# Substitutions in a helical minibinder against CbiX

The target is the cobalamin biosynthesis protein CbiX from unclassified Betaproteobacteria.

Target sequence: MNDQAIILFAHGARDPDWAAPFGIIQQQLQAARPQVQVMLAFQDFMTPTLEAAVAQSAAQGAKRIVLVPLFMAQGGHLKQDLPLLVGKIRQQHPQLELQVMPAIGDAPEILRAITDWVLRGASYT

Starting binder sequence: MSERERLEAEARRLRREIFELAIRVLEAKKAGDDDEANDAWPRLLHARVKLRRARERLAALSQ

All structures and binding effects described here are computed predictions, not laboratory measurements.

## R15->M/A37->L/L45->S

In the starting binder, our first reference, R15 on helix 1 grazes target W117. On helix 2, A37 rests against target M72, and L45 against target P21 and F22. The variant is predicted to bind much more weakly and is dropped. It has no reliable placement on the target. Serine probably leaves a hydrophobic patch uncovered, though the three effects cannot be separated.

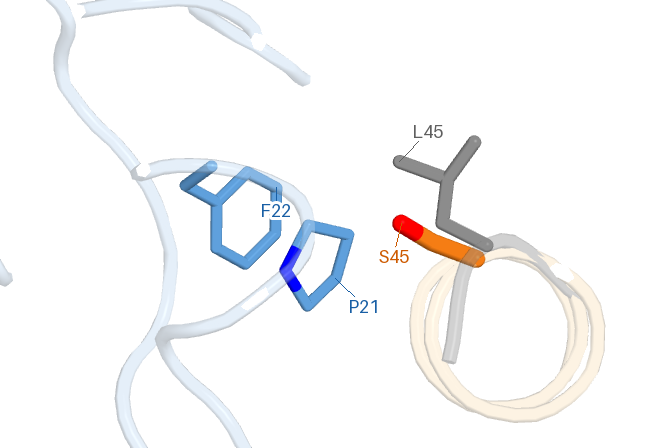
L45->S beside target P21 and F22, with the variant overlaid on the earlier pose (old side chain gray, new orange, target blue). In every panel, a dashed line is a polar contact in that particular model; the text goes by what most predictions agree on, which may be fewer bonds.

## P42->F

Binder P42, within helix 2, leans on target W18. With phenylalanine here, computed binding goes up, and the variant becomes the reference. The ring reaches target H11 and A13 as well as W18, and its backbone hydrogen-bonds to W18. Binder R53 also gains a salt bridge to target D15, while some contacts elsewhere lapse. Fuller coverage of this loop is the likely benefit, and removing proline may also steady the helix.

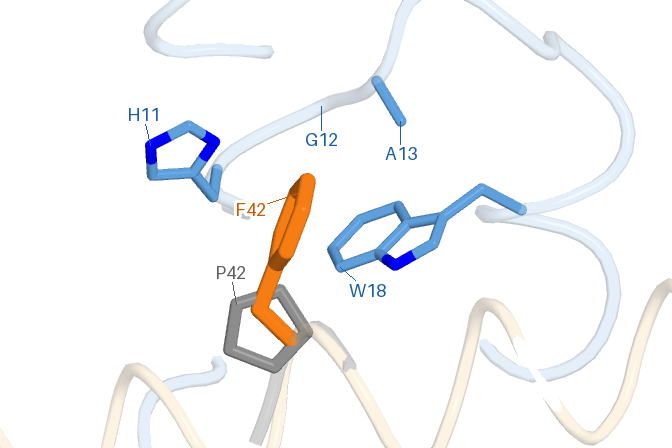
P42->F among target H11, G12, A13 and W18, with the old binder overlaid on the new pose.

## R15->I/L26->F/D35->E

Binder R15 now has no stable partner, L26 touches target I114 and T115, and D35 lies against target G76 while hydrogen-bonding to the H77 backbone. This variant is expected to be a much weaker binder, so the reference stands. No dependable complex emerges. Phenylalanine may crowd the target helix, or the longer glutamate may overshoot its partner.

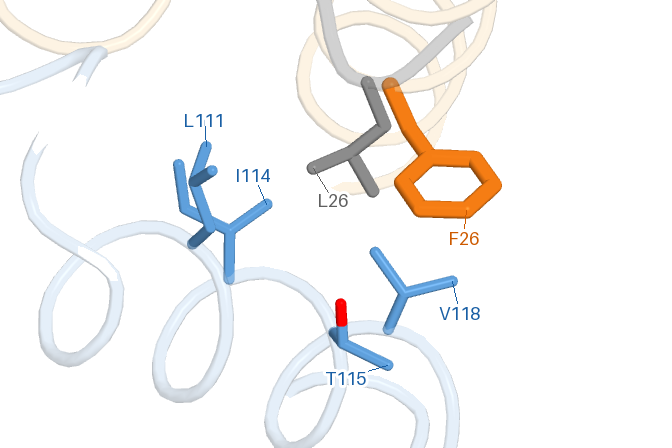
L26->F facing target L111, I114, T115 and V118.

## A22->V/H46->Y

Each of these binder residues meets a target tryptophan: A22 touches W117, and H46 touches W18. The variant is predicted to bind more tightly, and both substitutions enter the reference. V22 adds target V118. Y46 keeps W18, extends over target A13 and D15, and hydrogen-bonds to the D15 backbone. Either larger side chain could account for the gain, which comes despite some lost packing along helix 1.

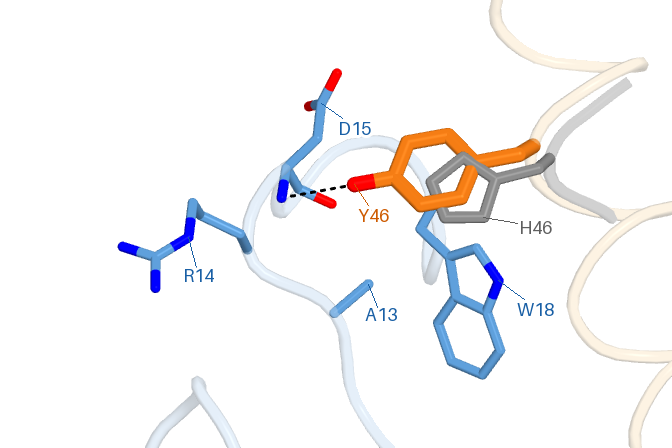
H46->Y alongside target A13, R14, D15 and W18.

## L26->F/A37->S/F42->R

Binder L26 contacts target I114, A37 only brushes target M72, and F42 covers target H11, A13 and W18. Computed binding goes down sharply, and nothing is kept. The bound arrangement is too uncertain to read. Trading the ring at 42 for a flexible charge is a plausible cost, but L26->F has now appeared in two variants with this outcome and is also suspect.

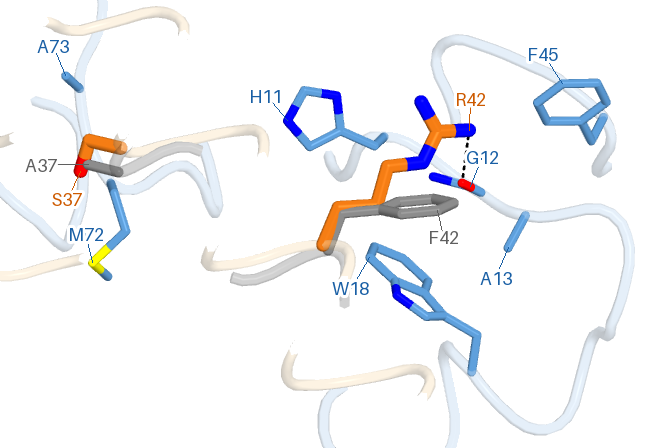
F42->R and A37->S with target H11, A13, W18, M72 and A73.

## A37->V

The methyl group of binder A37 sits just within reach of target M72. Valine alone gives a variant predicted to bind much worse, so alanine stays. V37 does contact target M72 and A73, but binder V25 loses M72, N38 loses target F71, and W41 loses its hydrogen bond to the target L70 backbone. The branched side chain seems to act as a wedge, making its own contacts at its neighbours' expense.

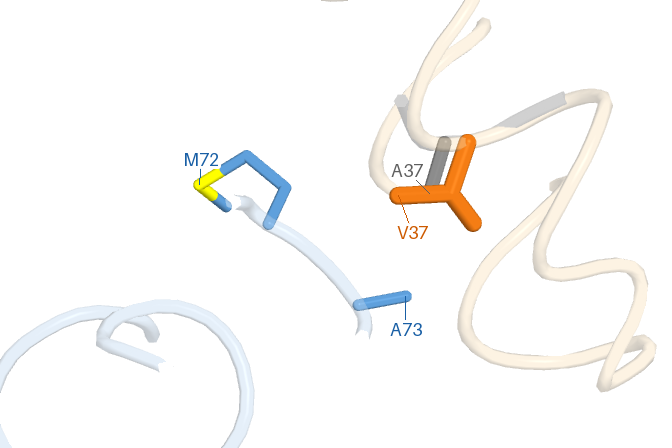
A37->V next to target M72 and A73.

## N38->G

Binder N38 lies against target F71 and hydrogen-bonds to the backbone of target M72 and A73. The glycine variant is expected to be a far weaker binder and is set aside. G38 merely skims A73, and binder D34, W41 and F42 each lose some contact. An amide can both donate and accept hydrogen bonds, so asparagine probably holds this loop in register. Glycine may also loosen the helix.

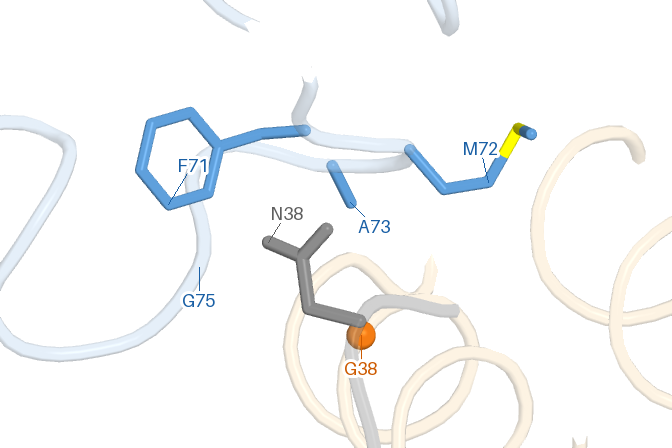
N38->G by target F71, M72, A73 and G75.

## L26->N/K29->N/W41->L

Binder L26 touches target I114. K29 forms a salt bridge with target D106, hydrogen-bonds to the M72 and G105 backbones, and runs along M72 and L111. Binder W41 contacts target F22 and M72 and hydrogen-bonds to the L70 backbone. Computed binding falls steeply, leaving the reference unchanged. The variant finds no convincing position, probably because so much polar anchoring and hydrophobic surface go at once.

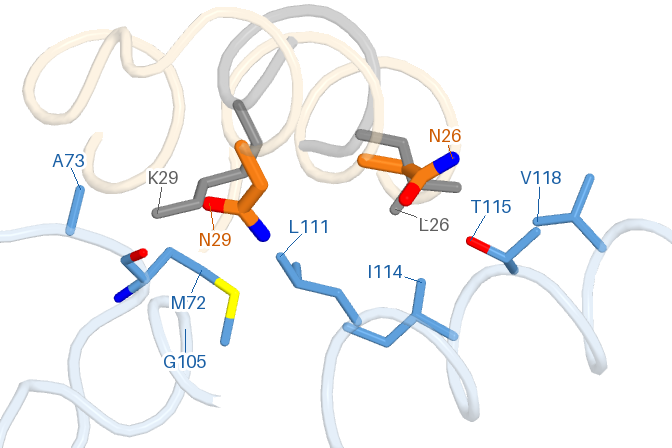
K29->N and L26->N near target M72, G105, L111 and I114, with the variant overlaid on the earlier pose.

## F19->H/Y46->H

Binder F19 sits against target W117, V118 and A122, while Y46 spans target A13, D15 and W18. With histidine at both positions, the design is predicted to bind more weakly and is not retained. H19 makes only glancing contact with V118, and H46 keeps just W18, without the hydrogen bond to D15. The smaller, more polar rings appear to cover both sites less well.

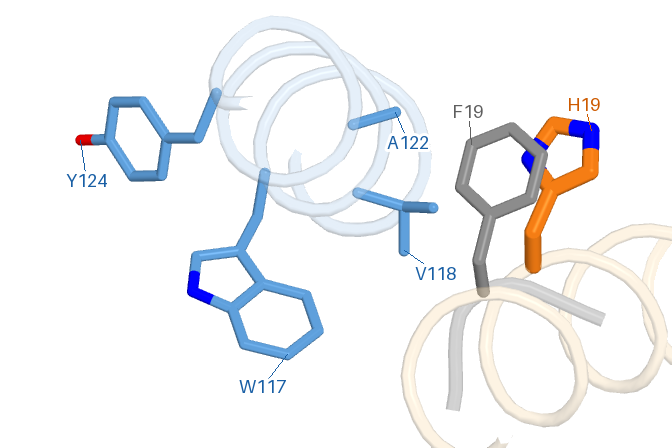
F19->H with target W117, V118, A122 and Y124.

## R16->Q

Binder R16, on helix 1, has no persistent contact with the target. The variant is predicted to bind far worse, and arginine remains. Glutamine finds no partner either. The one contact lost is on the other helix, the hydrogen bond from binder Y46 to the target D15 backbone. The contacts do not explain a drop this large.

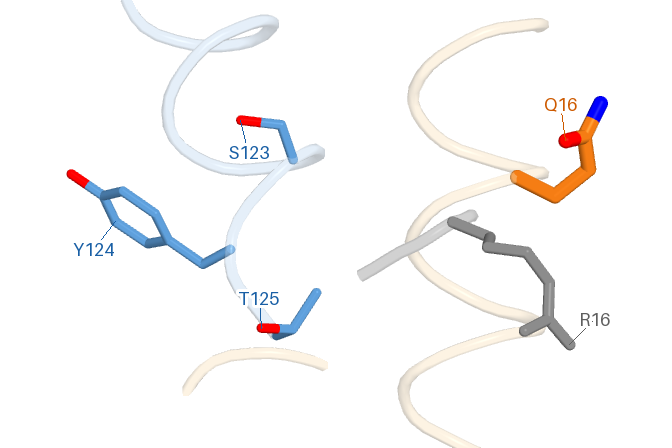
R16->Q and target S123, Y124 and T125.

## K29->A

Binder K29 links the target loop at M72 with target G105, D106 and L111. Cutting it back to alanine sends computed binding down a long way, and the reference holds. The binder can no longer be placed with confidence. This substitution isolates the lysine and suggests that it is an anchor, with an aliphatic stem for packing and a charged tip for the carboxylate and backbone carbonyls.

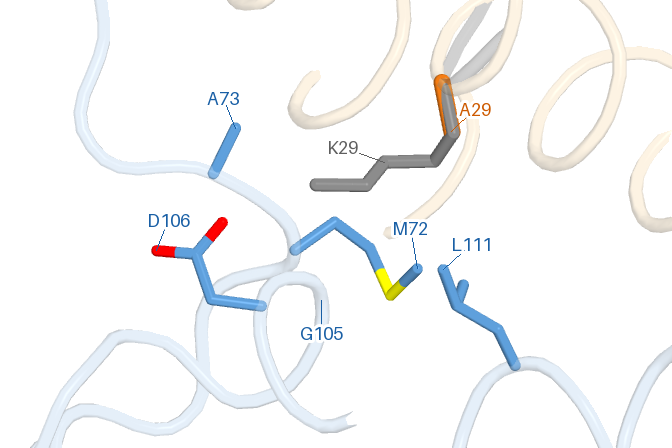
K29->A amid target M72, A73, G105, D106 and L111.

## V49->M

Binder V49, further along helix 2, touches target D17. The methionine variant is expected to be a much weaker binder and is discarded. M49 reaches target D15 as well as D17, but binder Y46 loses target A13 and its hydrogen bond to D15. Binder R52 also exchanges its salt bridge with D17 for a hydrogen bond to that residue's backbone. The longer side chain probably intrudes on a loop that its neighbours already fit.

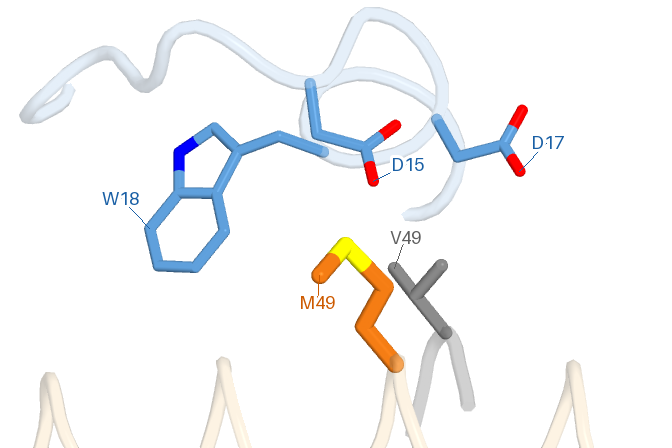
V49->M beside target D15, D17 and W18.

## V22->W/R48->M/R52->K

Binder V22 contacts target W117 and V118, R48 has no lasting partner, and R52 pairs with target D17. This variant is predicted to bind much more tightly and becomes the reference.

W22 stretches across target M72, L111, I114, T115 and V118 and hydrogen-bonds to T115. Target W117 is now met by binder M48 and I18, while target I114 gains binder W41 and loses L26. K52 makes no stable contact. The indole filling the largely hydrophobic space between target loop and helix is an attractive explanation, but methionine may contribute too, and none of the three is tested alone.

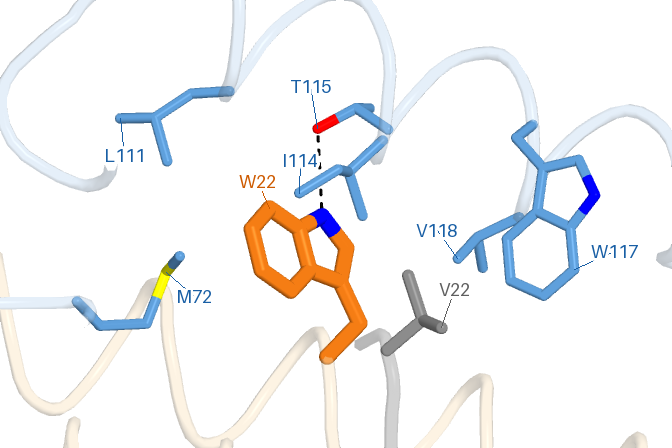
V22->W against target M72, L111, I114, T115, W117 and V118.

## W22->A/D35->E/F42->Q

Binder W22 bridges target M72 and the helix around I114, D35 touches target G76 and hydrogen-bonds to H77, and F42 covers target H11, A13 and W18. Computed binding goes down heavily, so none of these substitutions carries forward. A22 scarcely reaches the target helix, E35 has no steady partner, and binder M48 leaves target W117. Q42 keeps W18 and hydrogen-bonds to the target G12 backbone, apparently too little to offset losses at all three sites.

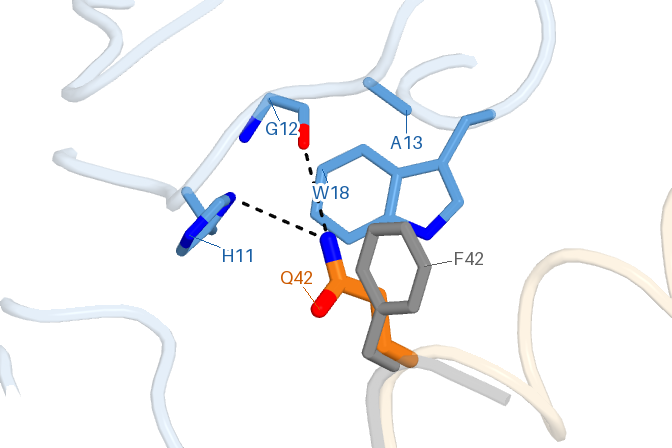
F42->Q with target H11, G12, A13 and W18.

## D35->Y/W41->F/F42->L

Binder D35 hydrogen-bonds to target H77. W41 lies against target F22, M72 and I114 and bonds to the L70 backbone, and F42 meets target H11, A13 and W18. The variant is predicted to bind worse, and the reference is kept. Y35 touches target G76 and L78, F41 retains F22 and M72, and L42 retains H11 and W18, but the hydrogen bonds at these positions disappear. The surviving hydrophobic contact may cushion the loss.

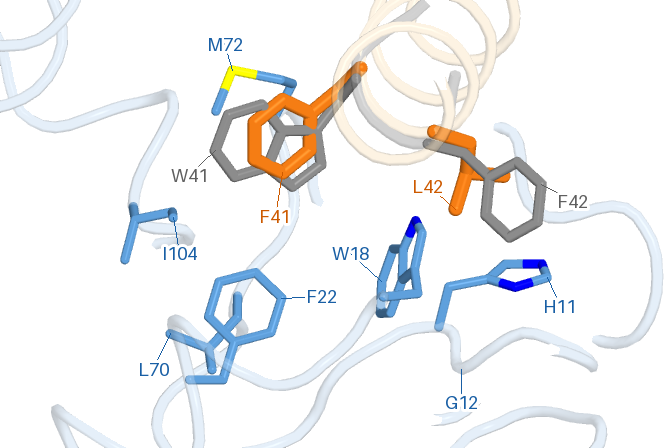
W41->F and F42->L among target H11, W18, F22, L70 and M72.

## F42->K

Here the binder ring over target H11, A13 and W18 is replaced on its own. The result is expected to be a weaker binder, so phenylalanine stays. K42 keeps H11 and the hydrogen bond from its backbone to W18, but no longer packs against A13 or W18. Binder Y46 loses its bond to target D15. A slender, charged chain seems a poor substitute for a broad aromatic face.

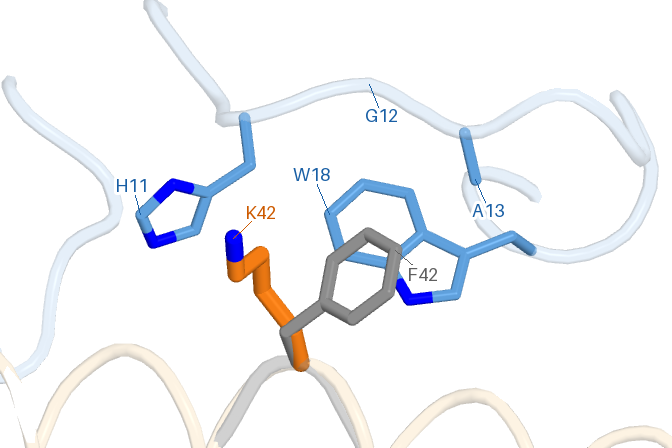
F42->K near target H11, G12, A13 and W18.

## I18->P

Binder I18, within helix 1, rests on target W117. With proline, computed binding goes down, and the substitution is not adopted. P18 is left with only marginal contact to W117. The lost packing is a likely cause, and proline, lacking a backbone NH, may also distort the helix.

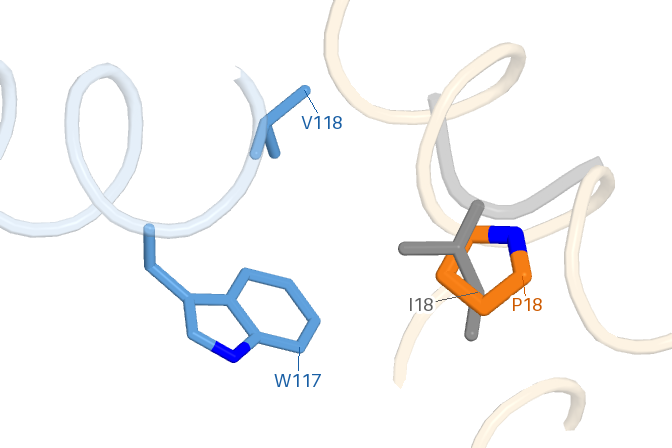
I18->P opposite target W117 and V118.

## The final design

The best design overall is the V22->W/R48->M/R52->K variant. It differs from the start by A22->W/P42->F/H46->Y/R48->M/R52->K and is predicted to bind far better, with a confidently modelled interface.

Final binder sequence: MSERERLEAEARRLRREIFELWIRVLEAKKAGDDDEANDAWFRLLYAMVKLKRARERLAALSQ

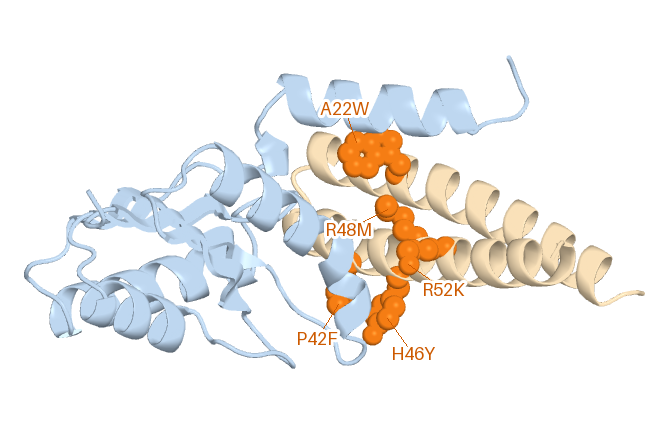
The final complex, with the target pale blue, the binder pale orange and side chains that differ from the start as orange spheres.

## What this target wants from a binder

The predictions favor large nonpolar side chains on either side of a precise polar core. Against the target helix from L111 to V118, they favor binder W22 together with M48, supported by I18 and F19. Over target H11 to W18, they favor the aromatic rings of binder F42 and Y46, with L45 alongside and R53 pairing with target D15 and D17. The hydrogen bond from Y46 to the D15 backbone is missing in several variants with lower computed binding, so it looks worth preserving.

At the target loop from L70 to H77, the preference is for side chains that hydrogen-bond to backbone. Single substitutions support binder K29, which also pairs with target D106, and N38. The case for binder D35 and W41 rests on their contacts and on combined substitutions.

The predictions argue against valine at binder position 37 and methionine at 49, where added bulk gains local contact while neighbours lose theirs. They also disfavor lysine at 42, proline at 18 and, less certainly, phenylalanine at 26. They favor keeping binder R16 as well, even though it has no steady partner on the target.